The target was a flavodoxin from an unclassified Limosilactobacillus: MANQQLILYFSYSGHTKKMADELGRQLDGATEVEIKTQKPYPKDYNQALGVSHLEYSNQLLPNLSNETITNMADYQQIFVGFPIWKFSVPMAVVSFLNDYDLMGKDLYIFDSYDFSTQNNSRRDLKDFLNLTVKDELSIQSANTLHPAELIAQWLKQNKINAK

The starting design was an 86-residue minibinder: MKLTDEQWNRLAAIAYDFQEMALSIVLGVSGPSARKLKGITREDALTGARLFVKVLRKLREKVDPEDREALDRIISIVEYVIEMLE

The site on the target comprised a helical stretch from Y45 to S57, a loop carrying K86 and F87, another loop from D114 to Q118, and the strand residue Q140. The binder met it mainly with helices 1 and 4. All structures and effects on binding described here came from computation, so they are plausible estimates rather than measurements.

## Variant 1: D5W+N9D+A13M

The starting design served as the first template, and all three replacements fell in its helix 1. D5 had rested against target T117 and A13 against target F87, while N9 had hydrogen-bonded to target S116, T117 and Q118.

The combination was predicted to be very harmful, and the binder could not be placed reliably. Aspartate lacks the hydrogen-bond donor of asparagine, which may have undone the loop contacts, although the two bulkier side chains could also have been responsible.

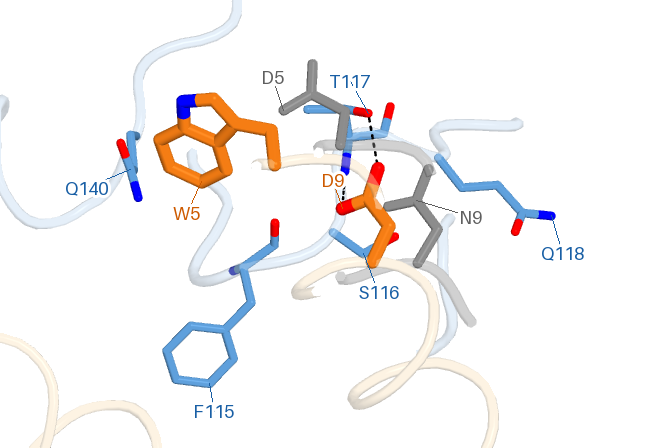
Binder replacements N9D and D5W near target F115 to Q118, with old side chains in gray, new ones in orange and target residues in blue. Only one of the repeated predictions is pictured each time, with dashes for its possible hydrogen bonds; a bond that most other predictions lack is treated as absent in the text.

## Variant 2: Y16Q+E20L+A70S

In helix 1, binder Y16 had lain against target K86 and F87, and binder E20 had touched target H53 and formed a salt bridge with K86. A70, in helix 4, had only grazed target F115.

Predicted affinity was far lower, and no dependable complex emerged. Removing an aromatic ring and a negative charge together plausibly deprived target K86 of both packing and charge pairing.

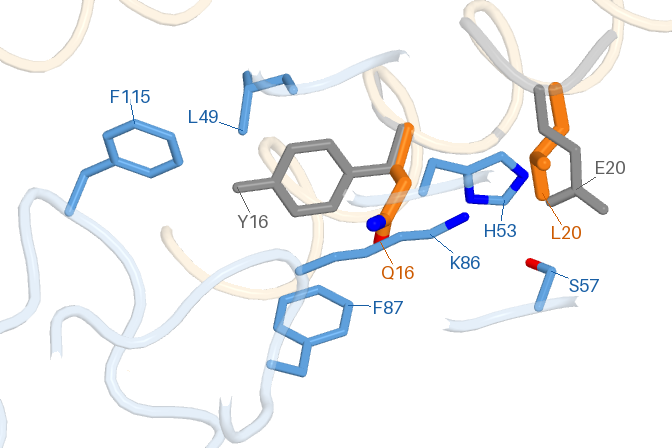
Y16Q and E20L, laid onto the template's pose, near target H53, K86 and F87.

## Variant 3: N9S+A13T+Y16D

These replacements ran along one face of binder helix 1. N9 had bonded to the target's S116 to Q118 segment, A13 and Y16 had shared target F87, and Y16 had also reached target K86.

The set was computed to be strongly unfavorable and left the binding geometry uncertain. Serine may have been too short to reach the loop, and aspartate is a poor substitute for a ring beside phenylalanine, but neither was tested alone.

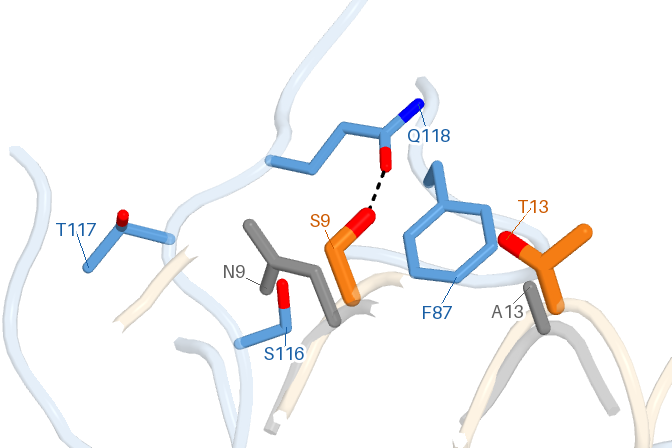
N9S and A13T beside target F87, S116, T117 and Q118.

## Variant 4: V29I

Binder V29, in the loop after helix 1, had leaned on target L54. Adding one carbon was predicted to be harmless but of no clear benefit, and the template stayed as it was.

I29 kept that contact, and binder L23 now reached L54 as well. Extra hydrophobic contact at this spot apparently counted for little.

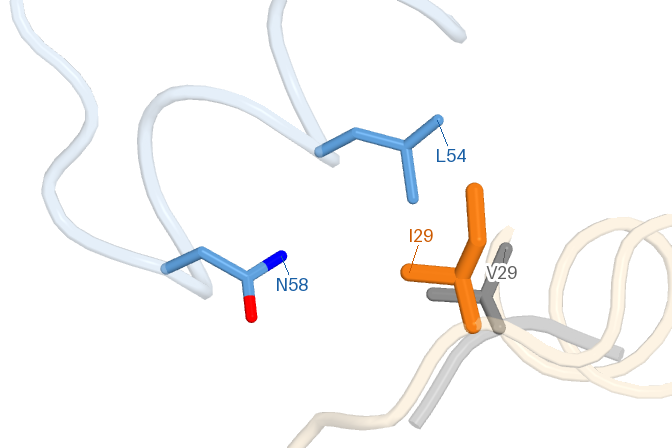
V29I near target L54 and N58.

## Variant 5: D5Y+N9D+Y80F

Binder D5 had touched target T117, next to the hydrogen bonds made by binder N9. Y80, in helix 4, had lain against target N46 and Q47.

Predicted affinity fell far below the template's, with no trustworthy placement of the binder. As in variant 1, N9D came with an aromatic residue at position 5, so either could have disturbed the fit to the target loop. The effect of Y80F remained unknown.

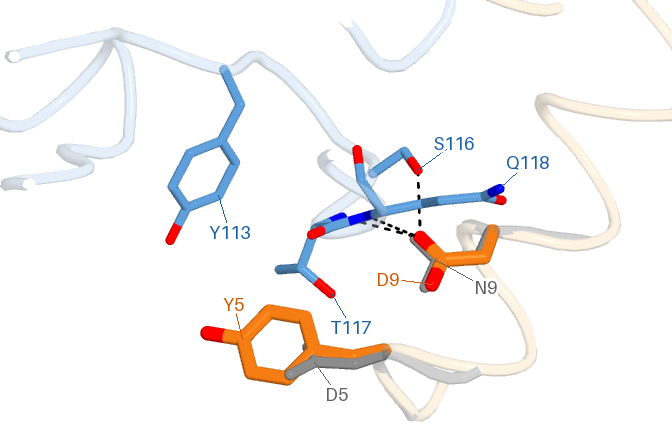
N9D and D5Y near target Y113, S116, T117 and Q118.

## Variant 6: E20D+S24E+R73K

Binder E20 had paired with target K86 and touched H53, while S24, a turn further along helix 1, had no lasting contact. In helix 4, R73 had formed a salt bridge with target D114 and rested on F115.

Together the replacements were predicted to be helpful, and this variant became the template. Both salt bridges survived. D20 added a hydrogen bond to target H53, which E24 just brushed, K73 lay against target D114 and F115, and binder L27 gained contact with target L54. Shorter side chains of the same charge may have allowed a closer fit, though no single replacement could be credited.

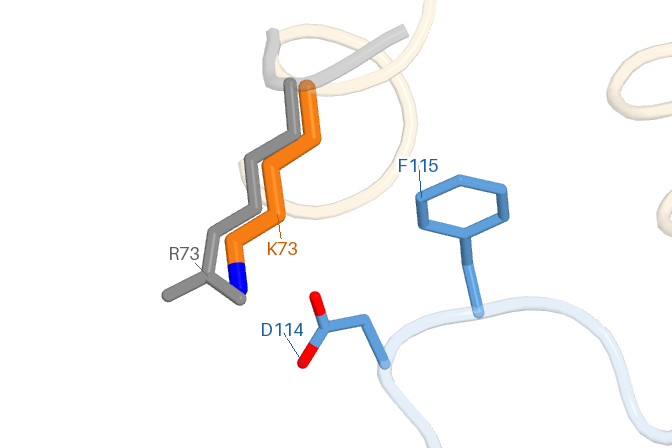
R73K beside target D114 and F115.

## Variant 7: N9H

Binder N9 had hydrogen-bonded to target S116 and T117 and to the backbone of T117 and Q118. Histidine in its place was computed to be favorable and was carried forward.

H9 gave up those bonds and settled against target F87, S116 and Q118. Meanwhile, binder D5 gained hydrogen bonds to target S116 and the T117 backbone. The likely benefit was a division of labor, with the ring supplying packing and D5 satisfying the polar loop.

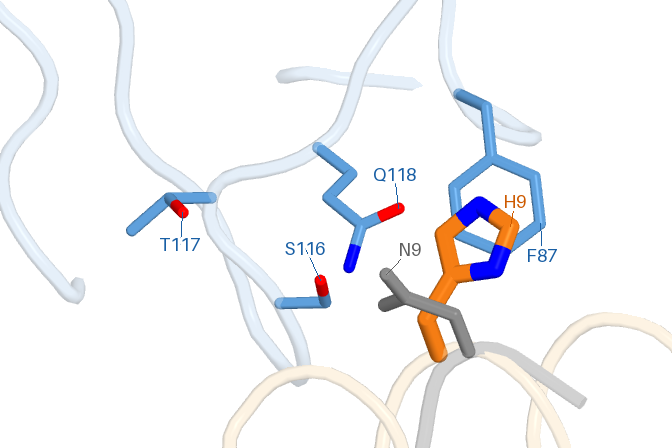
N9H among target F87, S116, T117 and Q118.

## Variant 8: V29G+A70L

In this template, binder loop residue V29 no longer touched the target consistently, and A70 in helix 4 sat against target F115.

Predicted affinity was higher, so both replacements entered the template. L70 reached target D114 as well as F115, while G29 made no regular contact. Fuller coverage of the phenyl ring by leucine was a reasonable explanation, but a more flexible binder loop could also have contributed.

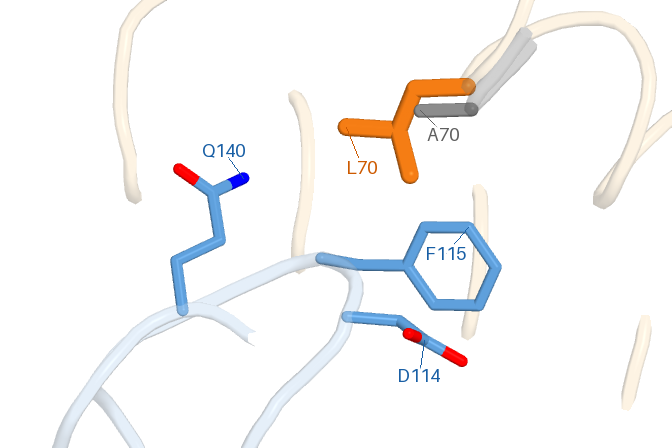
A70L near target D114, F115 and Q140.

## Variant 9: G48E+I74A+V81A

Of these binder residues, only I74 in helix 4 had a regular partner, target F115. G48 in helix 3 and V81 in helix 4 had none.

The trio was predicted to be helpful and was kept in the template. A74 still touched F115, and E48 and A81 stayed off the interface. Binder Q19 exchanged its hydrogen bond to the backbone of target N46 for one to the side chain, and binder D20 and E24 gained packing against target K86 and H53, respectively. Smaller side chains in helix 4 may have let the helices settle differently, since contacts at the replaced positions did not explain the gain.

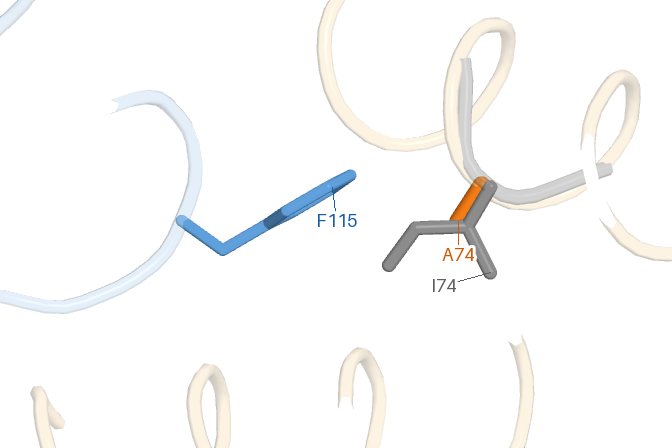
I74A beside target F115.

## Variant 10: W8I+H9R+S76N

In helix 1, W8 had lain on target F115 and H9 on target F87, S116 and Q118. In helix 4, S76 had hydrogen-bonded to target N46.

This set was computed to be highly unfavorable, and the model found no convincing complex. The loss of two neighboring rings that met the target's phenylalanines was a likely cause, although S76N may have added to it.

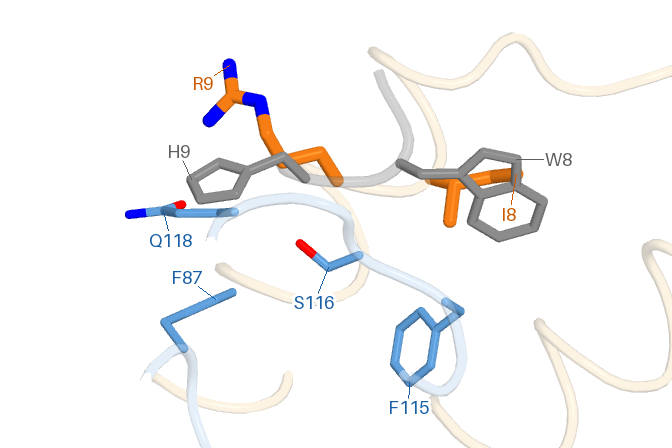
H9R and W8I near target F87, F115, S116 and Q118.

## Variant 11: H9N+Q19S+D20E

Two replacements restored starting residues, at binder H9, which had touched target F87, S116 and Q118, and at binder D20, which had engaged target H53 and K86. Q19, also in helix 1, had hydrogen-bonded to target N46 and K86 and touched L49.

Predicted affinity was much lower. N9 recovered its old bonds, but binder D5 lost those to target S116 and the T117 backbone. S19 only skimmed target L49, and E20 kept the salt bridge without the bond to target H53. Reversing the helpful N9H probably cost something, and serine seemed too short to link the target's helix and K86 loop.

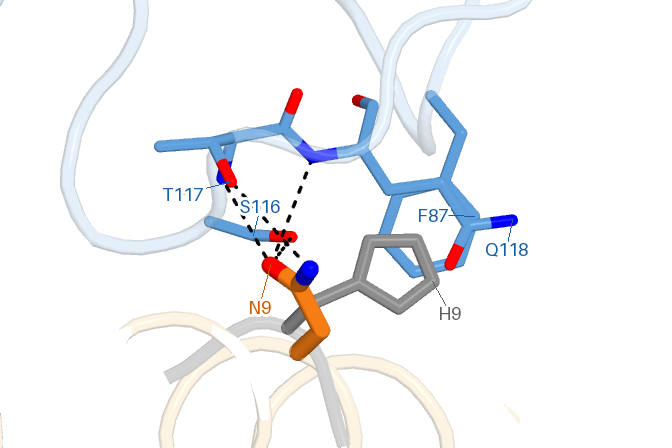
H9N among target F87, S116, T117 and Q118.

## Variant 12: E6M+A12T

In helix 1, E6 had made only glancing contact with target Q118, and A12 had nestled against both target F87 and F115.

The pair was predicted to be harmful. M6 rested on Q118, but T12 retained only F115. Binder H9 and Y16 lost contact with target S116 and F115, respectively, and binder S76 lost its bond to target N46. A branched threonine may have been too large for the space by the two rings, shifting the binder, though it was not tested without E6M.

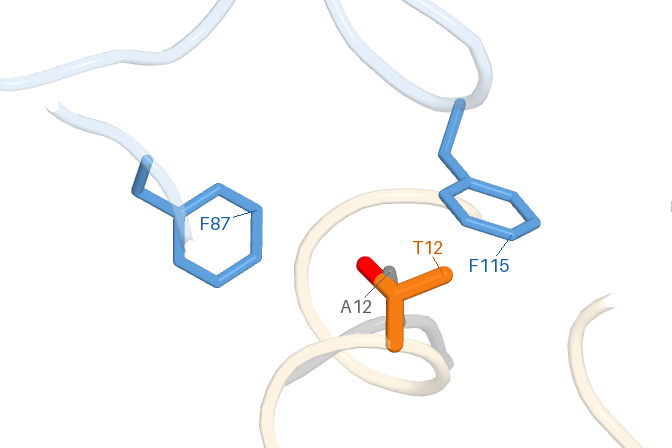
A12T beside target F87 and F115.

## Variant 13: D5E+H9R+Q19R

Binder D5 had hydrogen-bonded to target S116 and T117, and binder H9 had rested on target F87, S116 and Q118. Binder Q19 had bridged target N46 and K86.

Lengthening all three was computed to be very unfavorable. E5 bonded to T117 but no longer to S116, R9 met only Q118, and R19 touched target L49 without either of glutamine's bonds. Binder Y80 gained target Q47, but binder A12, S76 and I77 lost contacts with target F87, N46 and L49, respectively. The longer side chains probably displaced the binder, and R19 may also have been repelled by target K86.

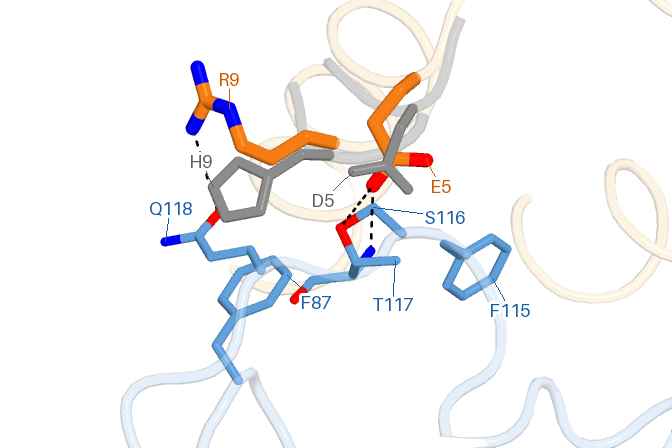
D5E and H9R near target F87 and F115 to Q118.

## Variant 14: D5E+Q19F+L70I

Binder D5 had bonded to target S116 and T117, and binder Q19 to target N46 and K86. In helix 4, L70 had covered target D114 and F115.

Predicted affinity was lower than the template's. F19 lay against target N46, L49 and G50 but made no hydrogen bonds, E5 again lacked the bonds to S116, and I70 reached only F115. Binder H9 and D20 also lost packing against target S116 and K86, respectively. Added contact along the target helix apparently did not repay these combined losses.

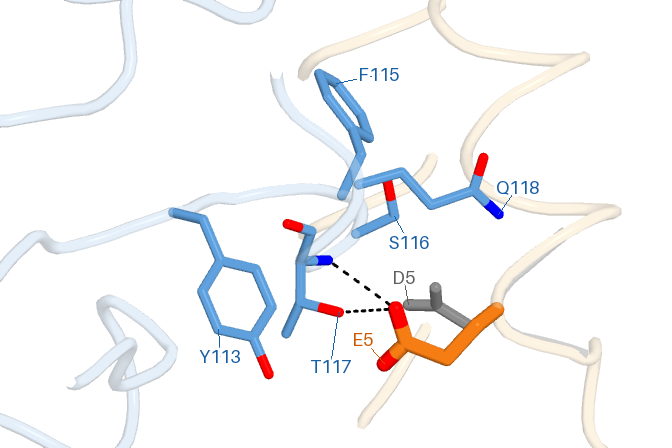
D5E near target F115, S116, T117 and Q118.

## Variant 15: W8F+H9M

Binder W8 had rested on target F115, and its neighbor H9 on target F87, S116 and Q118.

The double replacement was predicted to be severely harmful, leaving no reliable arrangement to inspect. Hydrophobic character alone seemed insufficient here. The size of tryptophan, the flat polar ring of histidine, or both may have mattered.

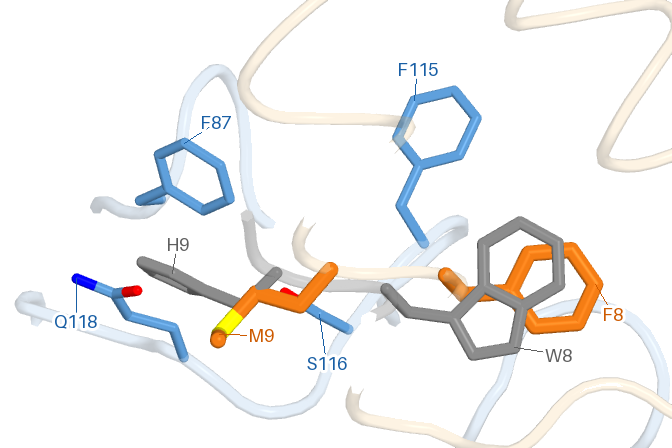
H9M and W8F near target F87, F115, S116 and Q118.

## The resulting design

The best design overall was variant 9: MKLTDEQWHRLAAIAYDFQDMALEIVLGGSGPSARKLKGITREDALTEARLFVKVLRKLREKVDPEDRELLDKAISIVEYAIEMLE

It carried N9H+E20D+S24E+V29G+G48E+A70L+R73K+I74A+V81A. Its predicted affinity was far higher than that of the starting design, and its interface was modelled with confidence.

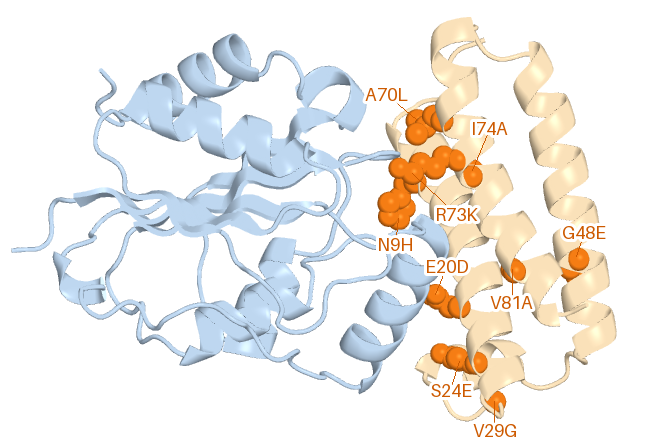
The whole final complex, with the target in pale blue, the binder in pale orange and side chains that differ from the start as orange spheres.

## What the predictions favored

The predictions favored a binder that surrounded target F87 and F115 with a mix of large and small side chains: rings at W8, H9 and Y16, alanines at 12, 13 and 74, and aliphatic L70 and I77. Only histidine at position 9 was shown to help on its own, so the other preferences were inferred from contacts and grouped replacements.

Around this core, the favored polar residues were closely matched in length to their partners. Binder D5 held target S116 and T117, binder Q19 bridged target N46 and K86, and binder S76 also bonded to N46. Binder D20 and K73 paired with target K86 and D114, respectively. Along the target helix, binder D20 and E24 met H53, and binder L23 and L27 covered L54.

The changes to avoid, each seen only in combinations, were longer side chains at binder position 5, a branched one at 12, replacement of the rings at 8, 9 or 16, loss of glutamine at 19, and removal of the negative charge at 20.